# Fitting a nanobody to a DUF1508 surface

How do you hold on to a surface where arginines and acidic side chains lie among small hydrophobic patches? A binder can pair with the charges or cover the carbon, but burying a polar group costs it water. Our target is a DUF1508 domain-containing protein from Amycolatopsis, and our binder is a nanobody, numbered sequentially along its chain. Every structure and binding outcome here is computed, not measured.

The target: MAAARFQIFRAESDRVLWRFLSANNRSIARSAEDFPDPGACMVSLKELIRVVDTASILTVRTGQGLWRWQLRAGSADLAVSGRQYQRRIRASDAGSAFQDLAGKVQDVADLRAVSFDRTGT

The starting nanobody: QVQLVESGGGLVQPGGSLRLSCVASGFTISNSGMNWFRQAPGKEREFVAGVSAIGGRTYYADSVKGRFTVSRDDAKNTVYLQMNSLKPEDTGVYYCKRFDVLSDKFLWGQGTQVTVSS

Co-folded model of the target and the binder:
Amino acid sequence: MAAARFQIFRAESDRVLWRFLSANNRSIARSAEDFPDPGACMVSLKELIRVVDTASILTVRTGQGLWRWQLRAGSADLAVSGRQYQRRIRASDAGSAFQDLAGKVQDVADLRAVSFDRTGT
Amino acid sequence: QVQLVESGGGLVQPGGSLRLSCVASGFTISNSGMNWFRQAPGKEREFVAGVSAIGGRTYYADSVKGRFTVSRDDAKNTVYLQMNSLKPEDTGVYYCKRFDVLSDKFLWGQGTQVTVSS
Repeated sequence: MAAARFQIFRAESDRVLWRFLSANNRSIARSAEDFPDPGACMVSLKELIRVVDTASILTVRTGQGLWRWQLRAGSADLAVSGRQYQRRIRASDAGSAFQDLAGKVQDVADLRAVSFDRTGT
Repeated sequence: QVQLVESGGGLVQPGGSLRLSCVASGFTISNSGMNWFRQAPGKEREFVAGVSAIGGRTYYADSVKGRFTVSRDDAKNTVYLQMNSLKPEDTGVYYCKRFDVLSDKFLWGQGTQVTVSS
């Protein structure tokens, strides 16, 4: 299925994150926190998928008129946008779009830890 | 301002205890996972302990498991690291860390020195 997908990856200091990629490999979202290992990351990702449809999209201003969205379930931030947006409404719309796409993901069991060391760049 | 400030470090004998604090300002830790790292002279920073936002799950490096306890007090916007049965190998600068959405980078505290020496 050539669709948007989750990917677990290893970052600096052996920390692990997940990201959500479009069919064209553009970063839509990533985990709002990092994890010590792929197992811990998978647990958090499974919880995200369980609650994504009912979670809240919040927007945060990052500076100079740029915006990001965050996804919050209860008191915990689970995801953040992979990019920044010029307008708040664009960030908000992108967050809602992420909820729709992520809510359609059916095969979390195929997620794998993948080493993409991008923290040096 | 968004910052993390560690305190509670010092000089202690082997077998002793210390309690580190990390006070956050400019953001509310209740929504964030929080981590402790340490760095010995001439070595890379290494993960020590962390507490997740979801479910309050705790994680420990193997070298500190059973001796260190991480906790959070969201009302005080503070994360703690209780360090018991300290060893000379625990010597280093201890940092707390979280991901900062505003800068799209990890936010690090200034660090607090822990020295375990007889």

Each design is made from the best so far, which we call the baseline.

## 1. R57Y

Binder R57, in CDR2, rests against target V43. We model R57Y, and it appears to leave binding essentially unaffected. Tyrosine keeps V43 and hydrogen-bonds to target E47, but binder N31 loses its bond to target R72, perhaps offsetting that. The baseline stays.

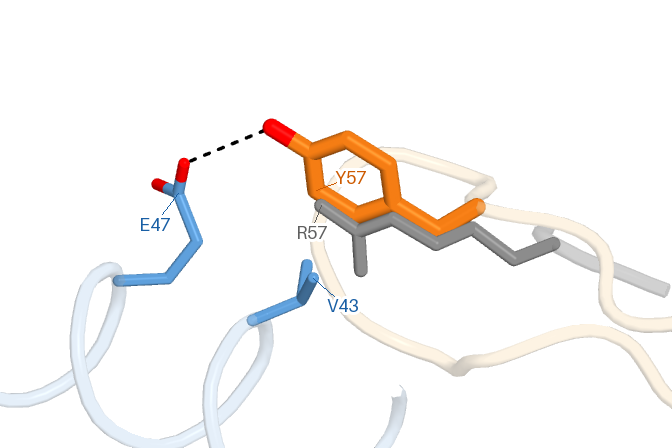
R57Y near target V43 and E47, with the old side chain gray, the new one orange and target residues blue. These views use one predicted model apiece and draw its polar contacts as dashes; the text goes by what most predictions agree on, which may be fewer bonds.

## 2. S30N/S32V

In CDR1, binder S30 grazes target S75, and S32 has no lasting contact. Variant S30N/S32V is predicted to enhance affinity and becomes the baseline. N30 still only grazes S75, while V32 brushes target E33. Such faint contacts explain little, and we cannot credit either change alone.

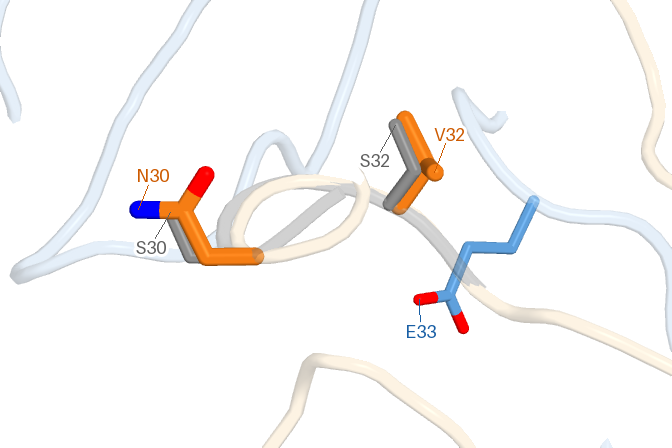
S30N/S32V with target E33.

## 3. G33M/D104Y

Binder G33 hydrogen-bonds through its backbone to target E33, and D104, in CDR3, forms salt bridges with target R30 and R68. With G33M/D104Y, the binder is predicted to grip worse, so we drop both.

M33 keeps the backbone bond and leans on E33. Y104 lies against both arginines and target V80, hydrogen-bonding to R30. Binder N31 loses its bond to target S75. Crowding in CDR1 could be responsible, but so could the tyrosine.

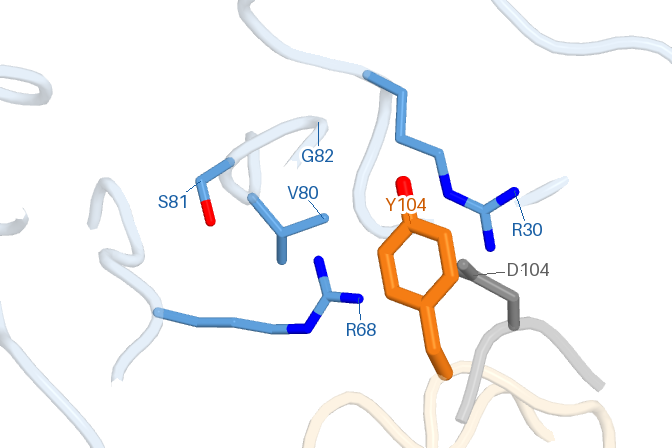
D104Y among target R30, R68 and V80.

## 4. L102S/D104F

Binder L102 touches target V60, and D104 pairs with the two arginines. Modeling suggests that, upon L102S/D104F, the binder gains affinity, and we keep both.

S102 makes a backbone-to-backbone hydrogen bond with target G63, while F104 covers target R30, R68 and V80. Arginine's flat guanidinium group and carbon stem can suit an aromatic ring, which may repay the lost salt bridges. Either change could supply the gain.

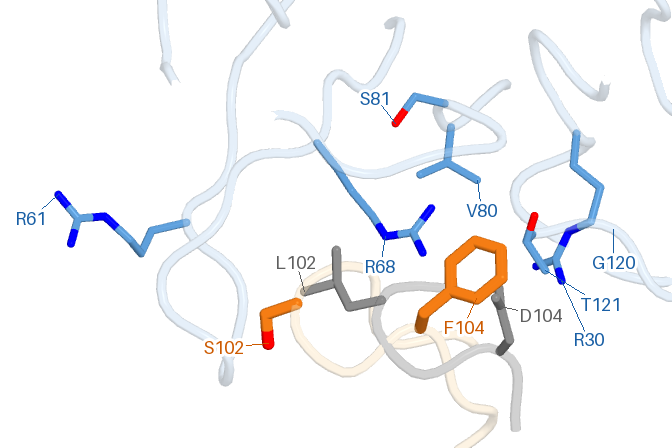
L102S/D104F near target R30, R61, R68 and V80.

## 5. S52A

Binder S52, in CDR2, hydrogen-bonds to target E33. In the model, S52A appears to make little difference to binding. Alanine hardly reaches E33, so that bond seems dispensable, perhaps because water serves the glutamate about as well. We keep serine.

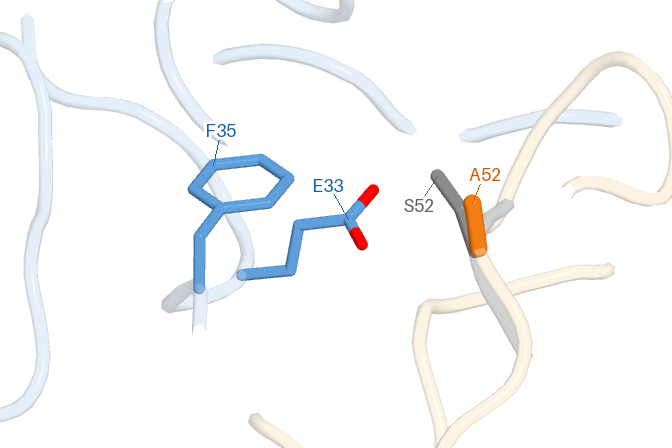
S52A beside target E33 and F35.

## 6. R57Y

We return to binder R57, still against target V43, on the current baseline. R57Y comes out as affinity-preserving in the prediction. Tyrosine again bonds to target E47, while binder S52 loses its bond to target E33. Either long side chain apparently serves, and arginine stays.

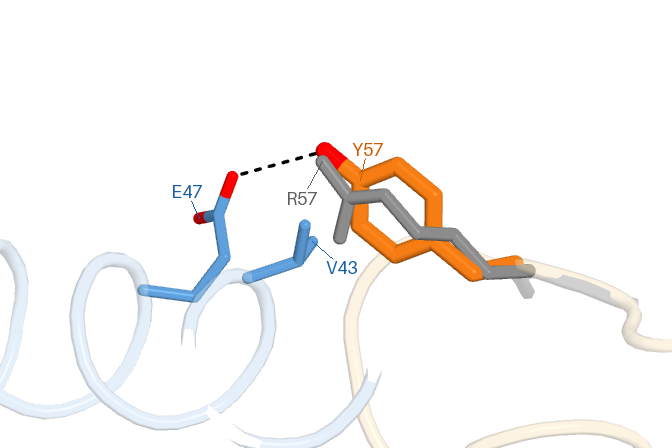
R57Y with target V43 and E47.

## 7. F99N

Binder F99, in CDR3, sits against target R30, A32 and V80. With F99N, the predicted grip is about the same. The nanobody shifts, and asparagine touches target E33 and hydrogen-bonds to the backbone of target D34. The new arrangement may compensate for the missing ring. We keep F99.

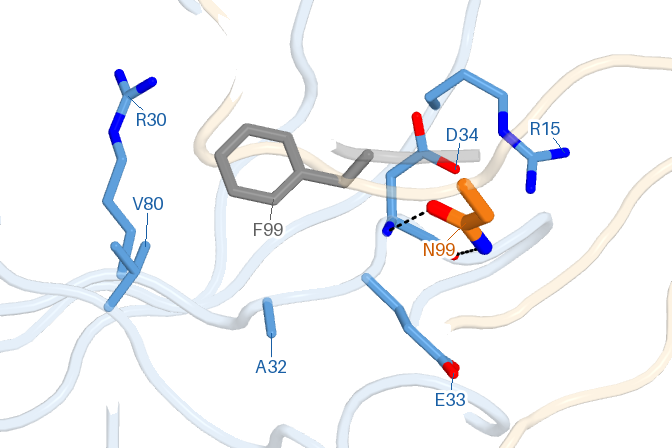
F99N amid target R30, A32, E33, D34 and V80.

## 8. A53L

Binder A53, in CDR2, touches target A76 and bonds through its backbone to target E33. The model has the binder gaining affinity upon A53L, making this our baseline.

Leucine keeps the same partners. Nearby, binder V32 settles against target A32 and E33, and binder N31 adds a backbone hydrogen bond to target D77. The larger side chain plausibly fills space and steadies CDR1.

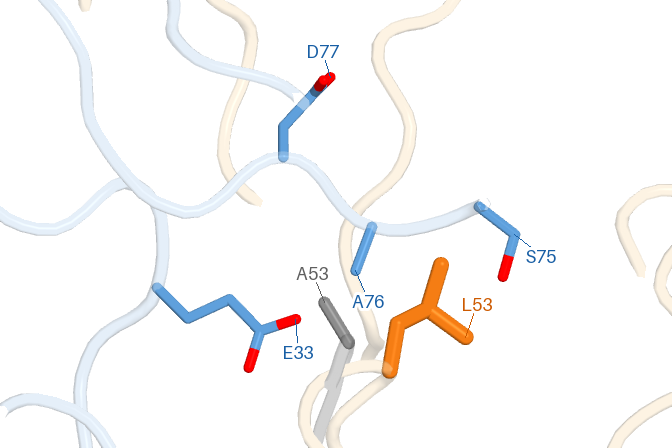
A53L near target E33, S75, A76 and D77.

## 9. N31E

Binder N31 touches target A76 and hydrogen-bonds with target S75 and D77. Modeled here is N31E, and it appears to impair binding severely. Glutamate makes backbone bonds to both, but the side-chain bond to S75 goes, and binder V32 and G33 lose their contacts. A longer, negative side chain beside D77 probably unsettles the loop. We keep N31.

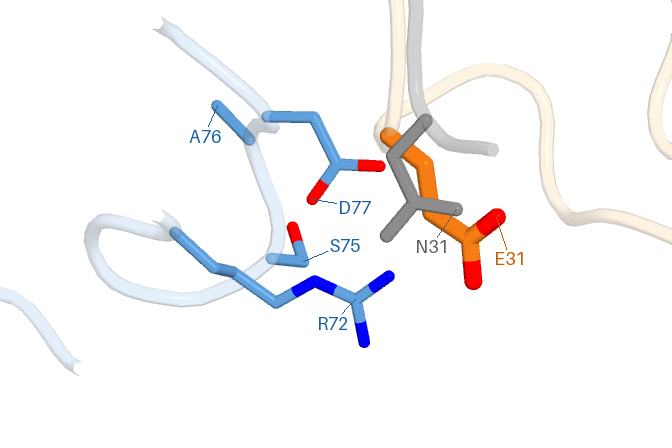
N31E beside target R72, S75, A76 and D77.

## 10. L53S/S102V

Binder L53 contacts target A76 and E33, while S102 bonds to the backbone of target G63. L53S/S102V is predicted to lower affinity sharply, and we discard it.

S53 adds a hydrogen bond to E33, yet CDR1 loses contacts that arrived with leucine. V102 touches target T62 and gives up the G63 bond. Either loss could account for the drop.

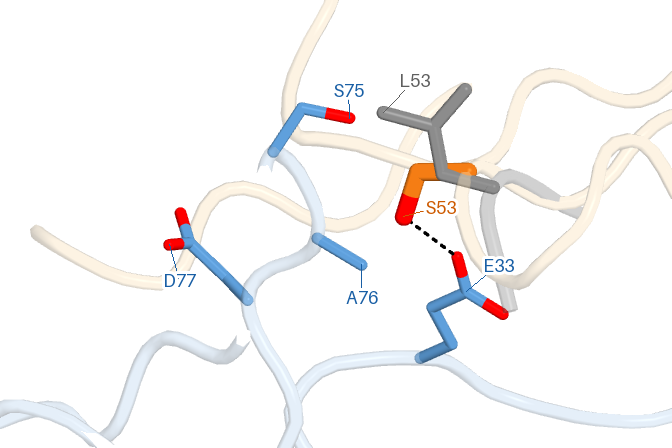
L53S near target E33, S75, A76 and D77.

## 11. S52Y/I54S

Binder S52 bonds to target E33, and I54 nestles among target E33, S44, E47 and L78. With S52Y/I54S, the modeled binder holds on about as well.

Y52 lies against target E33 and F35 and hydrogen-bonds to target R15 and the D34 backbone. S54 trades isoleucine's packing for a bond to E47. A gain may be masking a loss. The baseline stands.

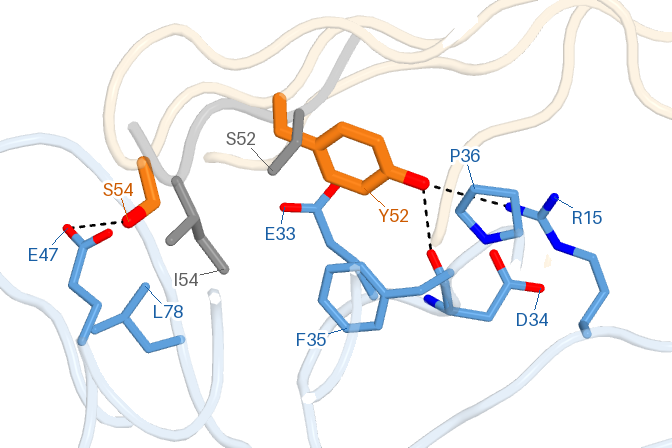
S52Y/I54S with target R15, E33, D34, F35, E47 and L78.

## 12. N31Q/F104L

Binder N31 holds the target loop and strand from S75 to D77, and F104 covers target R30, R68 and V80. Modeling suggests that N31Q/F104L loses a great deal of affinity, so neither change is kept.

No reliable bound arrangement emerges, leaving no contacts to interpret. Glutamine, like glutamate, may be too long at 31, but losing the ring at 104 could matter as much.

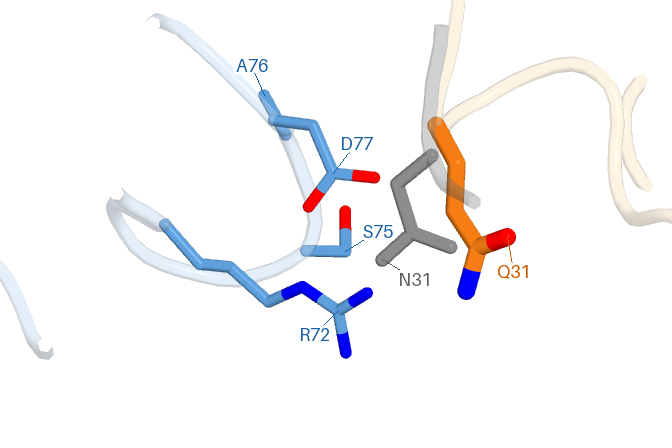
N31Q near target R72, S75, A76 and D77.

## 13. V101T

Binder V101, in CDR3, rests on target V60. Our model of V101T appears to bind far more weakly. Threonine moves onto target A32 and V80, and binder N31 loses its hydrogen bonds to target S75 and D77. The shape is nearly unchanged, so the likely cause is a hydroxyl on a hydrophobic patch. Valine stays.

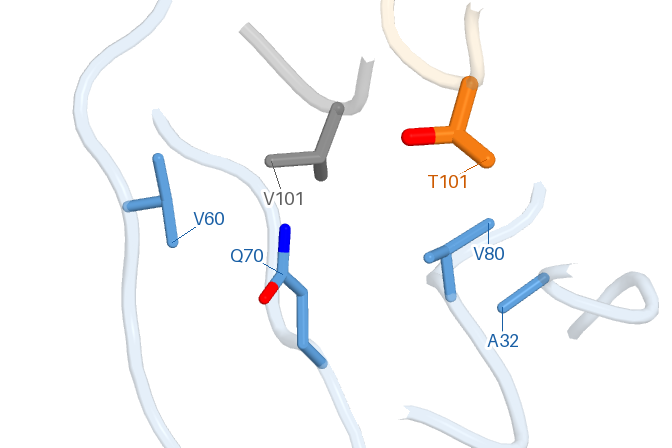
V101T among target A32, V60, Q70 and V80.

## 14. L53K/Y59V

In CDR2, binder L53 contacts target A76 and E33, and Y59 lies on target P36 and A40. L53K/Y59V is computed to be strongly affinity-lowering, and we set it aside.

The model cannot place this binder with confidence. Lysine may bring charge to a snug spot, or valine may be too short to replace tyrosine; we cannot separate them.

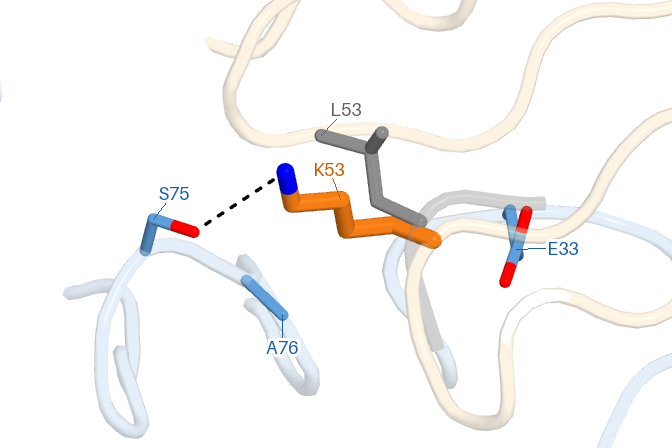
L53K beside target E33, S75 and A76.

## 15. F106N

Binder F106, in CDR3, presses against target L17 and D34. With F106N, the predicted grip is far worse. Asparagine leaves L17 and scarcely reaches D34, and binder N31 again loses its hydrogen bonds. The ring probably helps seat the whole nanobody, and we retain it.

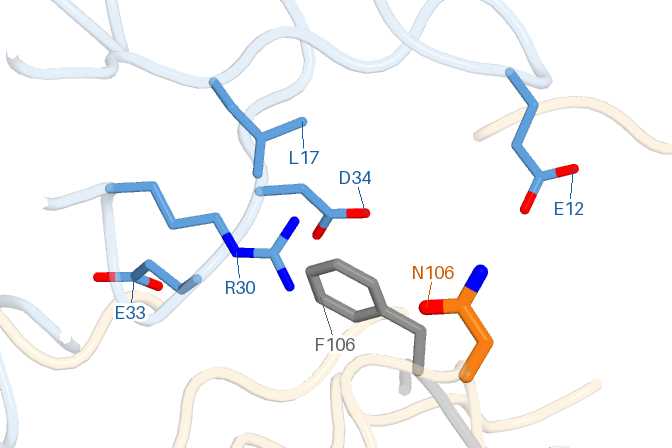
F106N near target L17, R30, E33 and D34.

## 16. G33N/N35Q

Binder G33 bonds through its backbone to target E33, and N35 bonds to target R15. Upon G33N/N35Q, modeling suggests a large loss of affinity, so the baseline holds.

N33 hydrogen-bonds to E33, and Q35 to both R15 and target D34, but binder V32 loses its packing. Added bulk may displace CDR1. That would fit G33M too, though neither glycine replacement is tested alone.

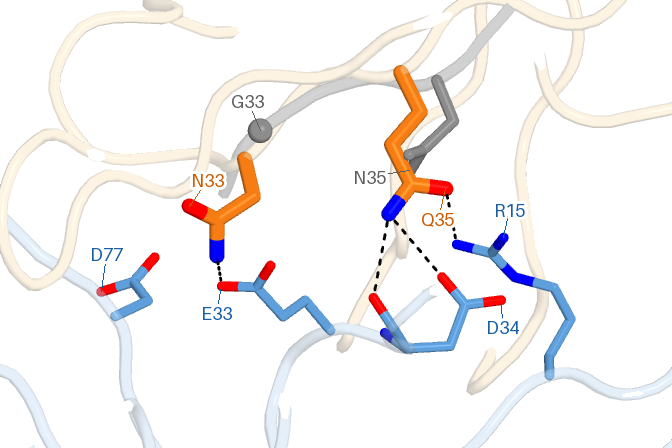
G33N/N35Q with target R15, E33, D34 and D77.

## 17. N30S/V101S

Binder N30 skims target Q70, R72 and D77, while V101 rests on target V60. We model N30S/V101S, and it appears to impair binding greatly. We keep neither change.

The nanobody shifts, S30 makes no lasting contact, and S101 leaves V60 to hydrogen-bond with target R30 and S31. Binder N31 loses its hydrogen bonds. The resemblance to V101T points toward position 101, although N30S may contribute.

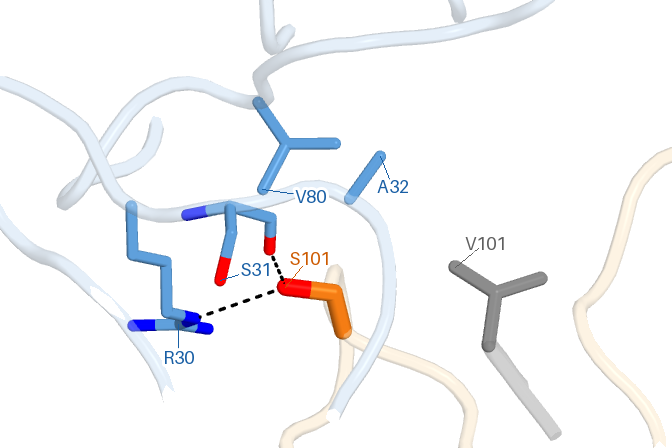
V101S near target R30, S31, A32 and V80, with the old binder laid onto the new pose.

## What this target asks for

The best design is number 8, carrying S30N/S32V/A53L/L102S/D104F. It is predicted to bind far better than the start, with a confidently modeled interface.

Its sequence: QVQLVESGGGLVQPGGSLRLSCVASGFTINNVGMNWFRQAPGKEREFVAGVSLIGGRTYYADSVKGRFTVSRDDAKNTVYLQMNSLKPEDTGVYYCKRFDVSSFKFLWGQGTQVTVSS

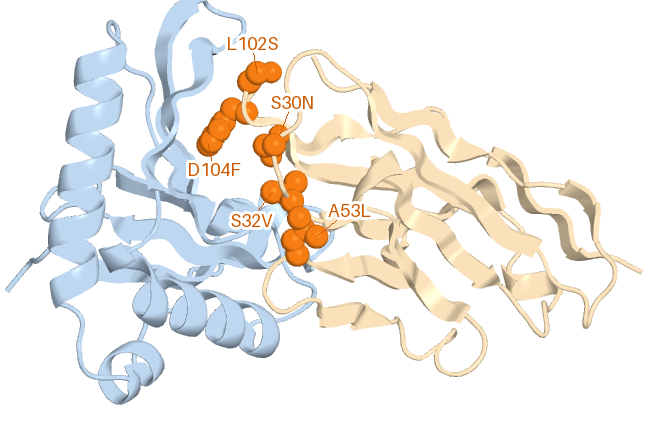
The final complex, target pale blue and binder pale orange, with side chains that differ from the start as orange spheres.

Single changes give the clearest guidance. The predictions favor asparagine at binder 31 for the target's S75 to D77 stretch, leucine at 53 against target A76, valine at 101 on target V60, and phenylalanine at 106 over target L17 and D34.

With less certainty, since the changes come in pairs, they favor binder F104 across target R30, R68 and V80, S102 at the target G63 backbone, N30 with V32, and keeping G33, N35 and Y59. Binder positions 52, 57 and 99 tolerate the replacements tried, as does 54 alongside Y52.

The predictions argue against an acid at binder 31, small polar side chains at 101 or 106, and probably bulk at 33. On this charged surface, they favor preserving hydrophobic packing and CDR1's hydrogen bonds over adding new polar contacts.